The target is a UTRA domain-containing protein from Eubacteriales: MEQGNRYILRDMERFEPITATLESRKFRSEYRVLDMEVTESNRYISQKLKIPIASRIFYFRKLRLVDGVPKSIEKTYILYDKVKGVESADLGKQSFYKTLQEMFGYVTRRSEEEILIVAAGEKEKELLGCGDGELMMIKGITYKEEPEPFEYFEIVAVSDLYEFRSVTRL

The starting binder is a 118-residue nanobody: EVQLVESGGGLVQAGGSLRLSCAASGFTGPIYLEGWYRQAPGKQRVVVASIISSGITYYPDSVKGRFTISRDNAKNTVYLQMNSLKPEDTAVYYCAKGVRSGRKLFHWGQGTQVTVSS

The two are predicted to dock like this:
């Protein structure tokens, strides 16, 4: 039985939405949008997106369910000027990246991700039904052709949602 | 010992309604998820409704607007109200309850038959 690393920082040369990963493993994935707003960036988000503090950003948070069972909480932050009108879309219908392609023609090129193990907070316990155990957290910045960040996202997932495989060359 | 017992199934004409009940006993900790699943002959078991402890519900498009999950915590019972039933809703319906931790995270009932005649 293979034991995965708790923290994997990898430079992904190929970007694949989590929905496509779940489909290749014969899971049906559904979404429930928890909240969404146009708001102002704080210092942390501004640093991630490389934008001025208090910039107008689009934020939404969704629950991913597999076979009716909550598996992850997913948050997205994007400069609002890049996605004006996205708030009118049904963001629970499909992966966010498919919506971006359909509405704006956007294609993400790469992402930089950090994977961590975190303790479940009370909101995560309530939404995910996890006990006092640990959750996998994925933080990432996605990019289009341009060098500046396009999106900052956070995913907090139950431990059995993702499977990672890598080949290490020595 | 955890037990889940479904009731309320039966034969009903298309357009009719049924209310399924699932009584639970033997749980020693909080139940975070309650759900109804169905399995038609020759097909996989699929979810038709779920509710988590915060009250957030989920329904697939095939039943949305027709089926409603609810719970009565005083009776340890979860319900599925099924309206506007169609022949394609014919299946064995199972309740399921998920717990927050432990070796067995999901518990299933024995199932109750629902048959919708045209």
């Amino acid at each position: 039985m293979e034991q995965g690393n708790r923290y994997i920082l990898r430079d992904m040369e190929r970007f694949e939405p989590i929905t496509a990963t779940l489909e290749s493993r014969k899971f049906r994935s559904e979404y429930r949008v928890l909240d969404m707003e146009v708001t102002e960036s704080n210092r942390y988000i501004s640093q991630k997106l490389k934008i001025p503090i208090a910039s107008r950003i689009f934020y939404f948070r969704k629950l991913r369910l597999v076979d009716g069972v909550p598996k992850s909480i997913e948050k997205t932050y994007i400069l609002y000027d890049k996605v004006k009108g996205v708030e009118s879309a049904d963001l629970g219908k499909q992966s966010f990246y498919k919506t971006l392609q359909e509405m704006f023609g956007y294609v993400t090129r790469r992402s930089e991700e950090e994977i961590l193990i975190v303790a479940a907070g009370e909101k995560e316990k309530e939404l995910l039904g996890c006990g006092d155990g640990e959750l996998m957290m994925i933080k990432g910045i996605t990019y289009k052709e341009e060098p500046e960040p396009f999106e900052y996202f956070e995913i907090v997932a139950v431990s059995d949602l993702y499977e990672f495989r890598s080949v290490t060359r020595l | 010992e955890v037990q889940l017992v479904e009731s309320g199934g039966g034969l009903v004409q298309a357009g009719g309604s049924l209310r399924l009940s699932c009584a639970a006993s033997g749980f020693t900790g909080p139940i975070y998820l309650e759900g109804w699943y169905r399995q038609a002959p020759g097909k996989q078991r699929v979810v038709v409704a779920s509710i988590i402890s915060s009250g957030i519900t989920y329904y697939p498009d095939s039943v949305k607007g027709r089926f409603t999950i609810s719970r009565d915590n005083a009776k340890n019972t979860v319900y599925l109200q099924m309206n506007s039933l169609k022949p394609e809703d014919t299946a064995v319906y199972y309740c399921a309850k998920g717990v927050r931790s432990g070796r067995k995270l999901f518990h299933w009932g024995q199932g109750t038959q629902v048959t919708v005649s045209s």

The nanobody sits across two neighbouring patches of the target. One comprises strand residues E30, R32, L65, V69 and P70, with a turn at D67 and G68. The other is a helix end, E126 to L128, leading into a loop at G129. Numbering runs sequentially along each chain and follows no antibody scheme. All structures and effects on binding here are computed, not measured in a laboratory.

If we introduce T57Q, should we expect the binder to improve?

Prediction: No, expect a decline. The binder's T57, in CDR2, hydrogen bonds through its backbone to target R32. Glutamine has the same backbone atoms, yet the variant has no reliable modelled placement. Threonine's branched side chain may help hold that backbone in position.

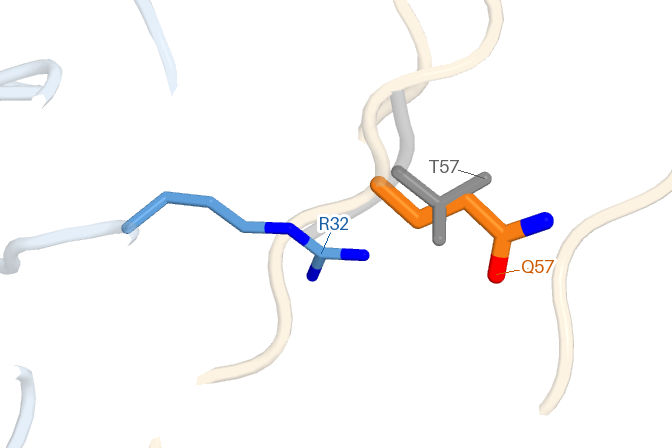
T57Q beside target R32, with the old side chain in gray, the new one in orange and the target in blue. Only one of the repeated predictions is pictured each time, with dashes for its possible hydrogen bonds; only those that persist from model to model count as bonds in the text.

Is binding predicted to be lost with S54R?

Prediction: Yes, binding declines. The binder's small S54, in CDR2, rests against target E126. Arginine could in principle pair with that glutamate, but no convincing complex emerges, so its bulk may outweigh its charge.

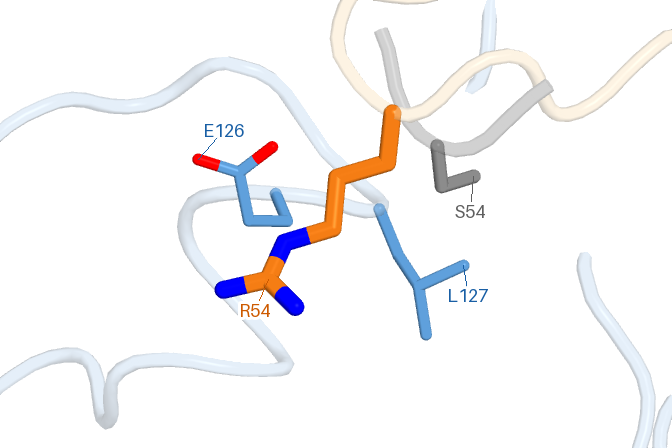
S54R with target E126 and L127.

Relative to the best design so far, would S54K+T57L be expected to raise or lower binding?

Prediction: Lower it, most likely. The original residues touch target E126 and R32, and with both replaced the binding geometry becomes uncertain. Each position has already fared poorly with another substitution, so either could be responsible.

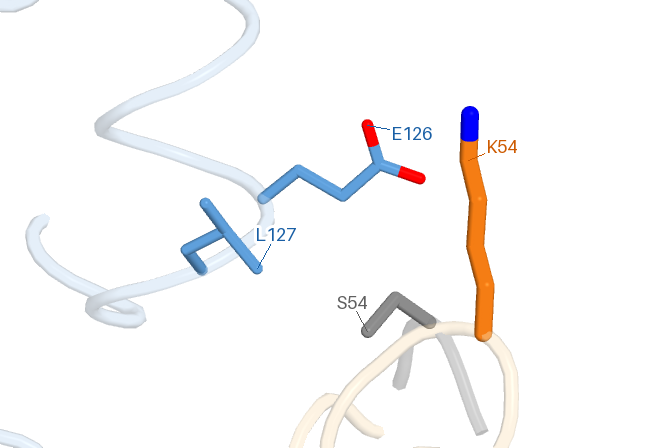
S54K with target E126 and L127.

Does G102P favour predicted binding or disfavour it?

Prediction: It favours it. Neither glycine nor proline makes a lasting target contact from this CDR3 position. Elsewhere, however, the binder's S101 gains a backbone-to-backbone hydrogen bond with target G129, and its Y32 settles against target L127. Proline restricts a backbone that glycine leaves flexible, which plausibly holds the loop in a useful shape. G102P is carried forward.

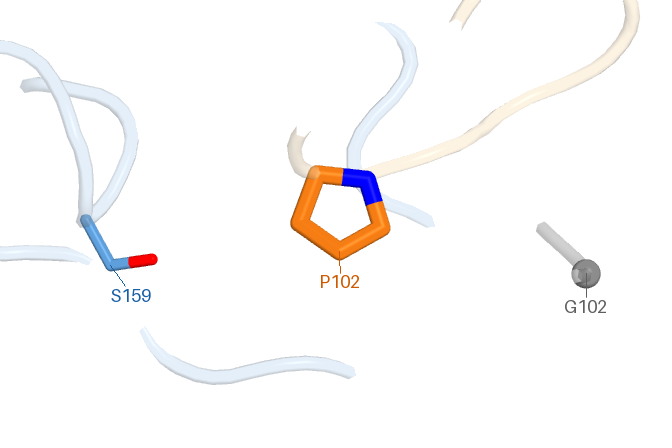
G102P with target S159, the old binder overlaid on the new pose.

Is the S54R+R100E variant predicted to be the better binder here?

Prediction: No, it is far worse. The binder's S54 touched target E126 and its R100, in CDR3, lay against target G129, whereas the variant cannot be placed with confidence. S54R was unfavourable alone, and a new negative charge near target E126 may add to the trouble.

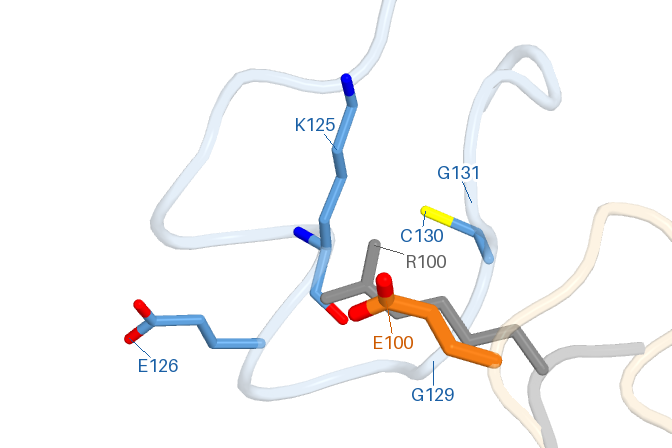
R100E with target K125, E126 and G129 to G131.

Should we expect an improvement from L105S?

Prediction: No, expect a large decline. The binder's L105, in CDR3, has no consistent contact with the target, so contacts do not explain why the variant lacks a clear binding mode. The leucine might support the loop from within the nanobody, a job a small polar serine would do poorly.

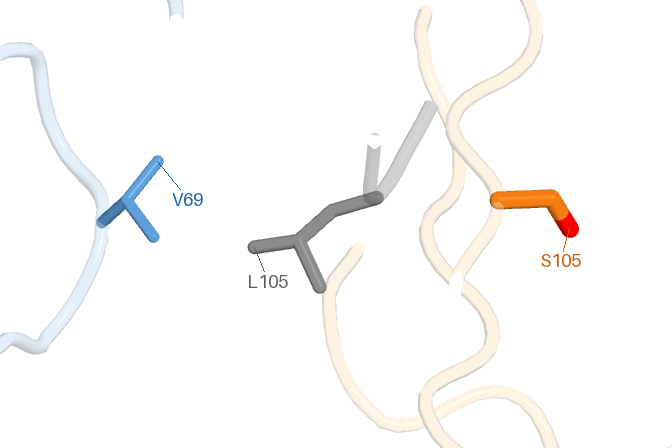
L105S with target V69, the variant overlaid on the earlier design's pose.

Is binding expected to suffer with S50Q?

Prediction: Yes, it declines sharply. The binder's S50, in CDR2, sits against target G68 and hydrogen bonds to its backbone. Glutamine can make hydrogen bonds too, but is probably too long for so close an approach, and no dependable pose results.

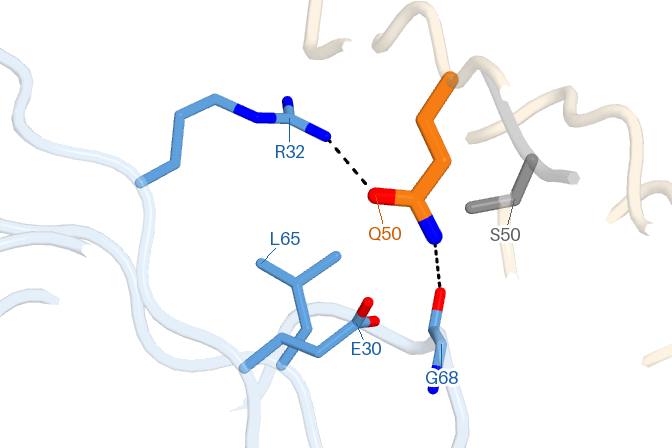
S50Q with target E30, R32, L65 and G68.

Compared with the best design so far, would L33Y+K104R be expected to raise or lower binding?

Prediction: Raise it, most likely. In the binder's CDR3, K104 had no stable partner. R104 hydrogen bonds to the backbones of target P70 and L128 and lies against G129, C130 and V158, bridging the two patches. Arginine's broad tip carries several hydrogen bond donors, which suits exposed backbone carbonyls. In CDR1, the binder's Y33 touches target V69, as leucine did.

The predicted gain comes despite the nearby positive charge of target K71, a lost hydrogen bond from binder Y37 to target D67, and less packing on target G68. Arginine looks like the main contributor, but neither substitution is tested alone. Both are carried forward.

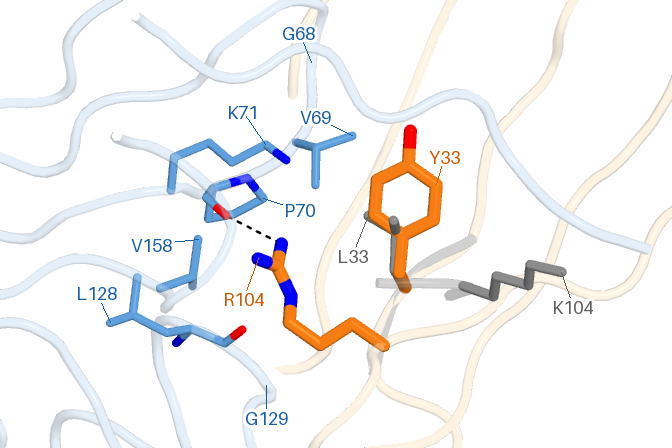
K104R and L33Y with target G68 to K71, L128, G129 and V158, the old binder overlaid on the new pose.

Does S54K+S101A favour modelled binding or disfavour it?

Prediction: It disfavours it. The binder's S54 only grazed target E126 and L127, while K54 forms a salt bridge with E126. Its A101 keeps the backbone hydrogen bond to target G129, and its framework residues R45 and V47 gain contact with target M1 and G68. These contacts do not explain the decline, and they show that a new salt bridge is no guarantee of a better design.

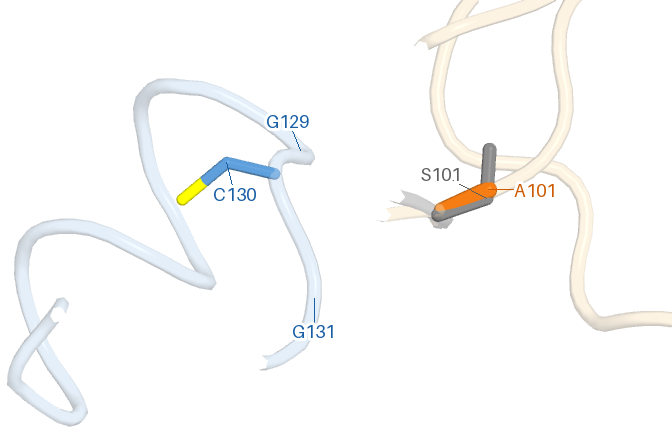
S101A with target G129, C130 and G131.

Is the R104Y variant predicted to be the better binder?

Prediction: No, it is much worse. The tyrosine still hydrogen bonds to the backbone of target L128 and touches G129, but loses the bond to P70 and the packing on C130 and V158. New hydrogen bonds from binder Y33 and Y37 to the target's turn do not compensate. This single substitution supports the idea that arginine's bridge between the patches matters.

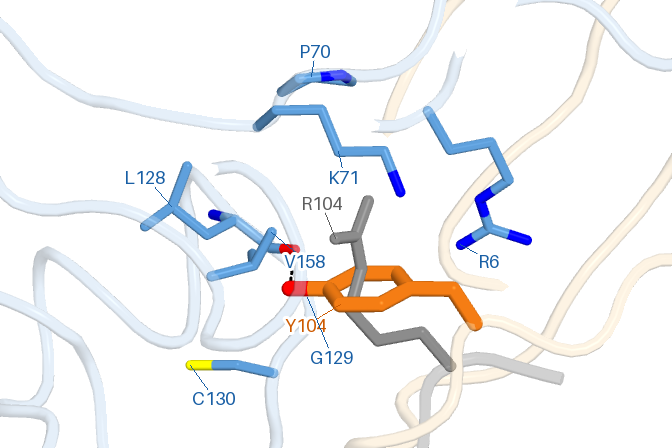
R104Y with target R6, P70, K71, L128 to C130 and V158.

If we introduce Y33A+S101P, should we expect the binder to improve?

Prediction: No, expect a decline. The binder's A33 still reaches target V69, but P101 loses the backbone hydrogen bond that serine made with target G129. The pose shifts, and binder Y32 leaves target L127 and L128 for V69. Proline lacks a backbone NH and constrains the loop, either of which could matter, though the smaller residue at 33 may share the blame.

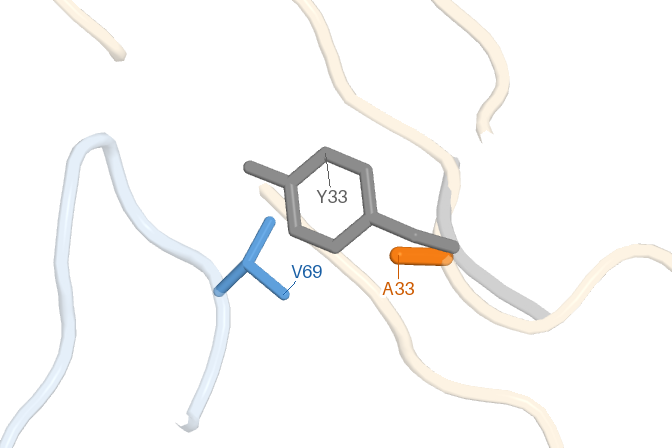
Y33A with target V69, the old binder overlaid on the new pose.

Is binding predicted to be lost with S54A+R100Y?

Prediction: No, it is gained. The binder's A54 brushes target E126 and L127 as serine did, and its Y100 lies against target K125, E126 and G129 as arginine did. With the partners unchanged, the cause is unclear. A neutral aromatic ring may sit more comfortably beside target K125 than a positive charge does, but alanine could also contribute. Both substitutions are carried forward.

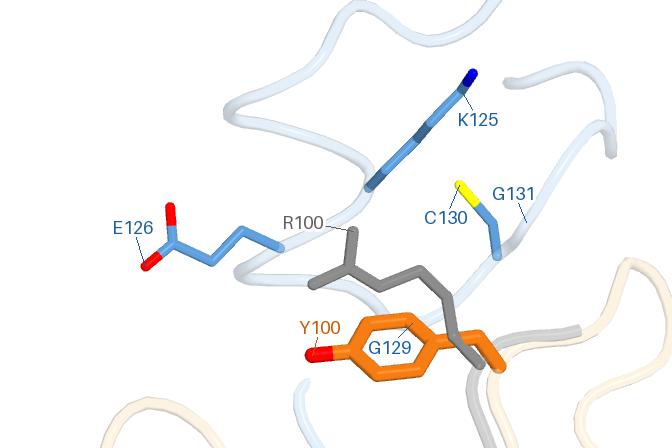
R100Y with target K125, E126 and G129 to G131.

Relative to the best design so far, would Y33T+S101Y be expected to raise or lower binding?

Prediction: Lower it, most likely by a wide margin. The binder's T33 gives up target V69 and only skims G68 and P70, while its Y101 loses the backbone bond to target G129. Binder Y32 again parts from target L127 and L128. Tyrosine does have a backbone NH, so a disturbed loop shape would better explain both variants that alter positions 33 and 101 together.

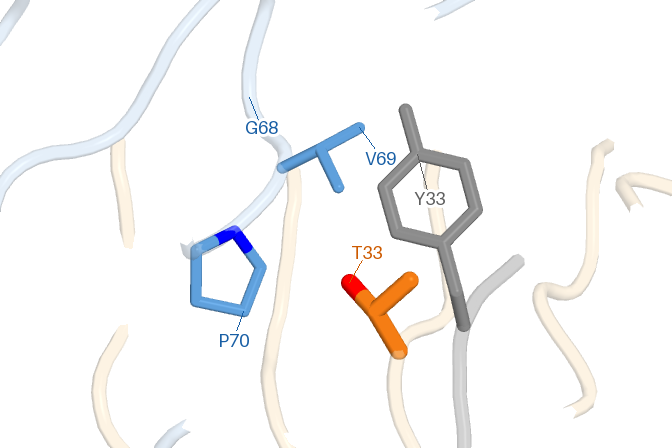
Y33T with target G68, V69 and P70.

Does A54K+Y58L favour predicted binding or disfavour it?

Prediction: It strongly disfavours it. Where alanine made only light contact, the binder's K54 again forms a salt bridge with target E126, but also approaches the positive target K123. In CDR2, Y58 covered target E30, D67 and G68, whereas the smaller L58 touches L65 instead. Hydrogen bonds from binder S50 to target G68 and from binder Y32 to target L127 disappear, although binder Y33 gains one to G68. Charge repulsion and the missing ring are both plausible causes.

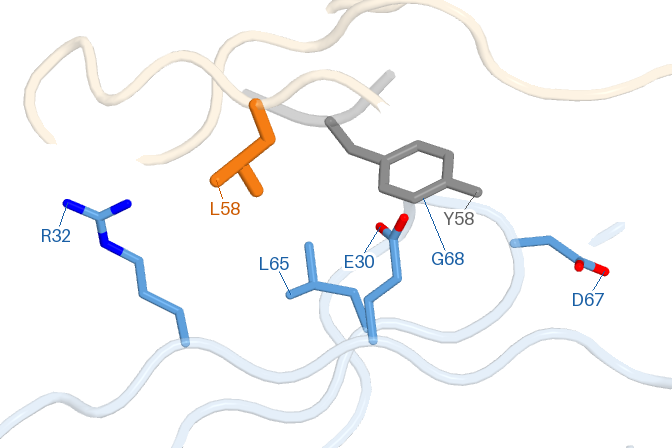
Y58L with target E30, R32, L65, D67 and G68.

Is the S53H+P102H variant predicted to be the better binder here?

Prediction: No, it is far worse. Binder position 53, in CDR2, grazes target E126 with either side chain. The binder's P102 by now rests on target G133, while H102 makes only glancing contact with D132 and G133. Binder Y32 also loses its hold on target L127, a contact that arrived with the proline. That fits a loop-shaping role for P102, though S53H cannot be ruled out.

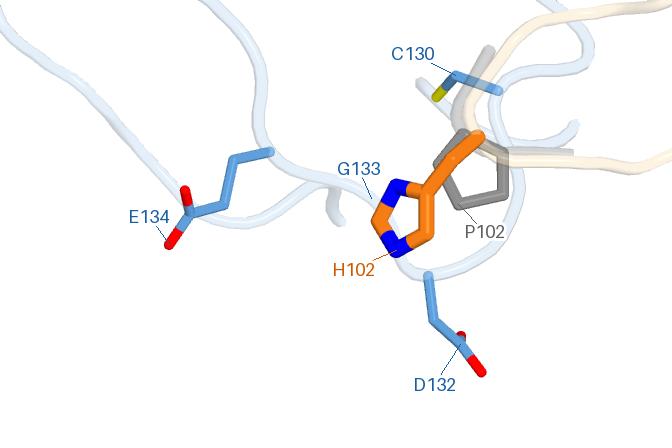
P102H with target C130 and D132 to E134.

With Y32Q+R103K, should we expect the binder to improve?

Prediction: No, expect a steep decline. The binder's Y32, in CDR1, nestles among target P70, L127, L128 and G129 and hydrogen bonds to the L127 backbone. Its R103, in CDR3, has no persistent target contact. The variant yields no trustworthy pose, and losing the ring is the likelier cause, although the two substitutions are not separated.

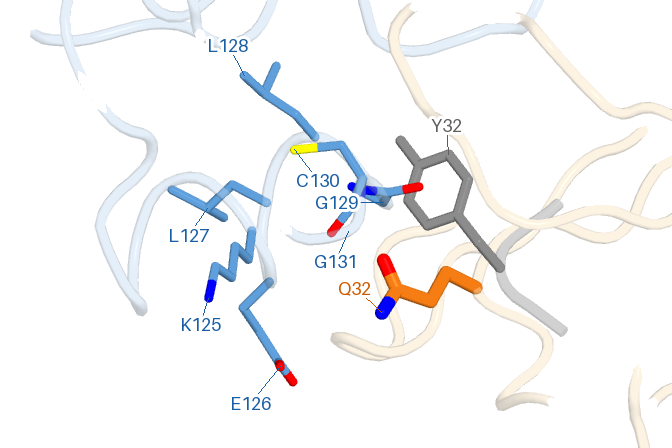
Y32Q with target K125 to G131.

The best design overall carries L33Y+S54A+R100Y+G102P+K104R. It is predicted to bind far better than the starting nanobody, with moderate confidence in the modelled interface.

Its sequence is: EVQLVESGGGLVQAGGSLRLSCAASGFTGPIYYEGWYRQAPGKQRVVVASIISAGITYYPDSVKGRFTISRDNAKNTVYLQMNSLKPEDTAVYYCAKGVYSPRRLFHWGQGTQVTVSS

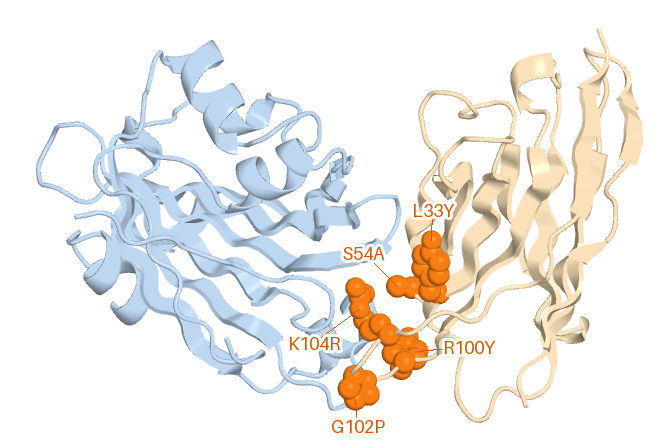
The whole final complex, with the target in pale blue, the binder in pale orange and side chains that differ from the start as orange spheres.

The predictions favour a binder that hydrogen bonds to this target's exposed backbone and covers it with broad side chains. On the binder, that means arginine at 104 to bridge target P70 and L128, tyrosine at 32 against the helix end, and a short serine at 50 for target G68. Tyrosines at binder positions 33, 58 and 100 supply packing, though none is tested in isolation. Loop shape appears to matter too: the predictions favour the binder's P102, T57 and L105, and a residue at 101 that preserves the backbone bond to target G129.

They favour keeping binder position 54 small, since every variant with lysine or arginine there fares worse, even when it forms a salt bridge with target E126. They also advise against a longer side chain at 50 and, more tentatively, a negative charge at 100 or a small residue at 33 paired with proline or tyrosine at 101.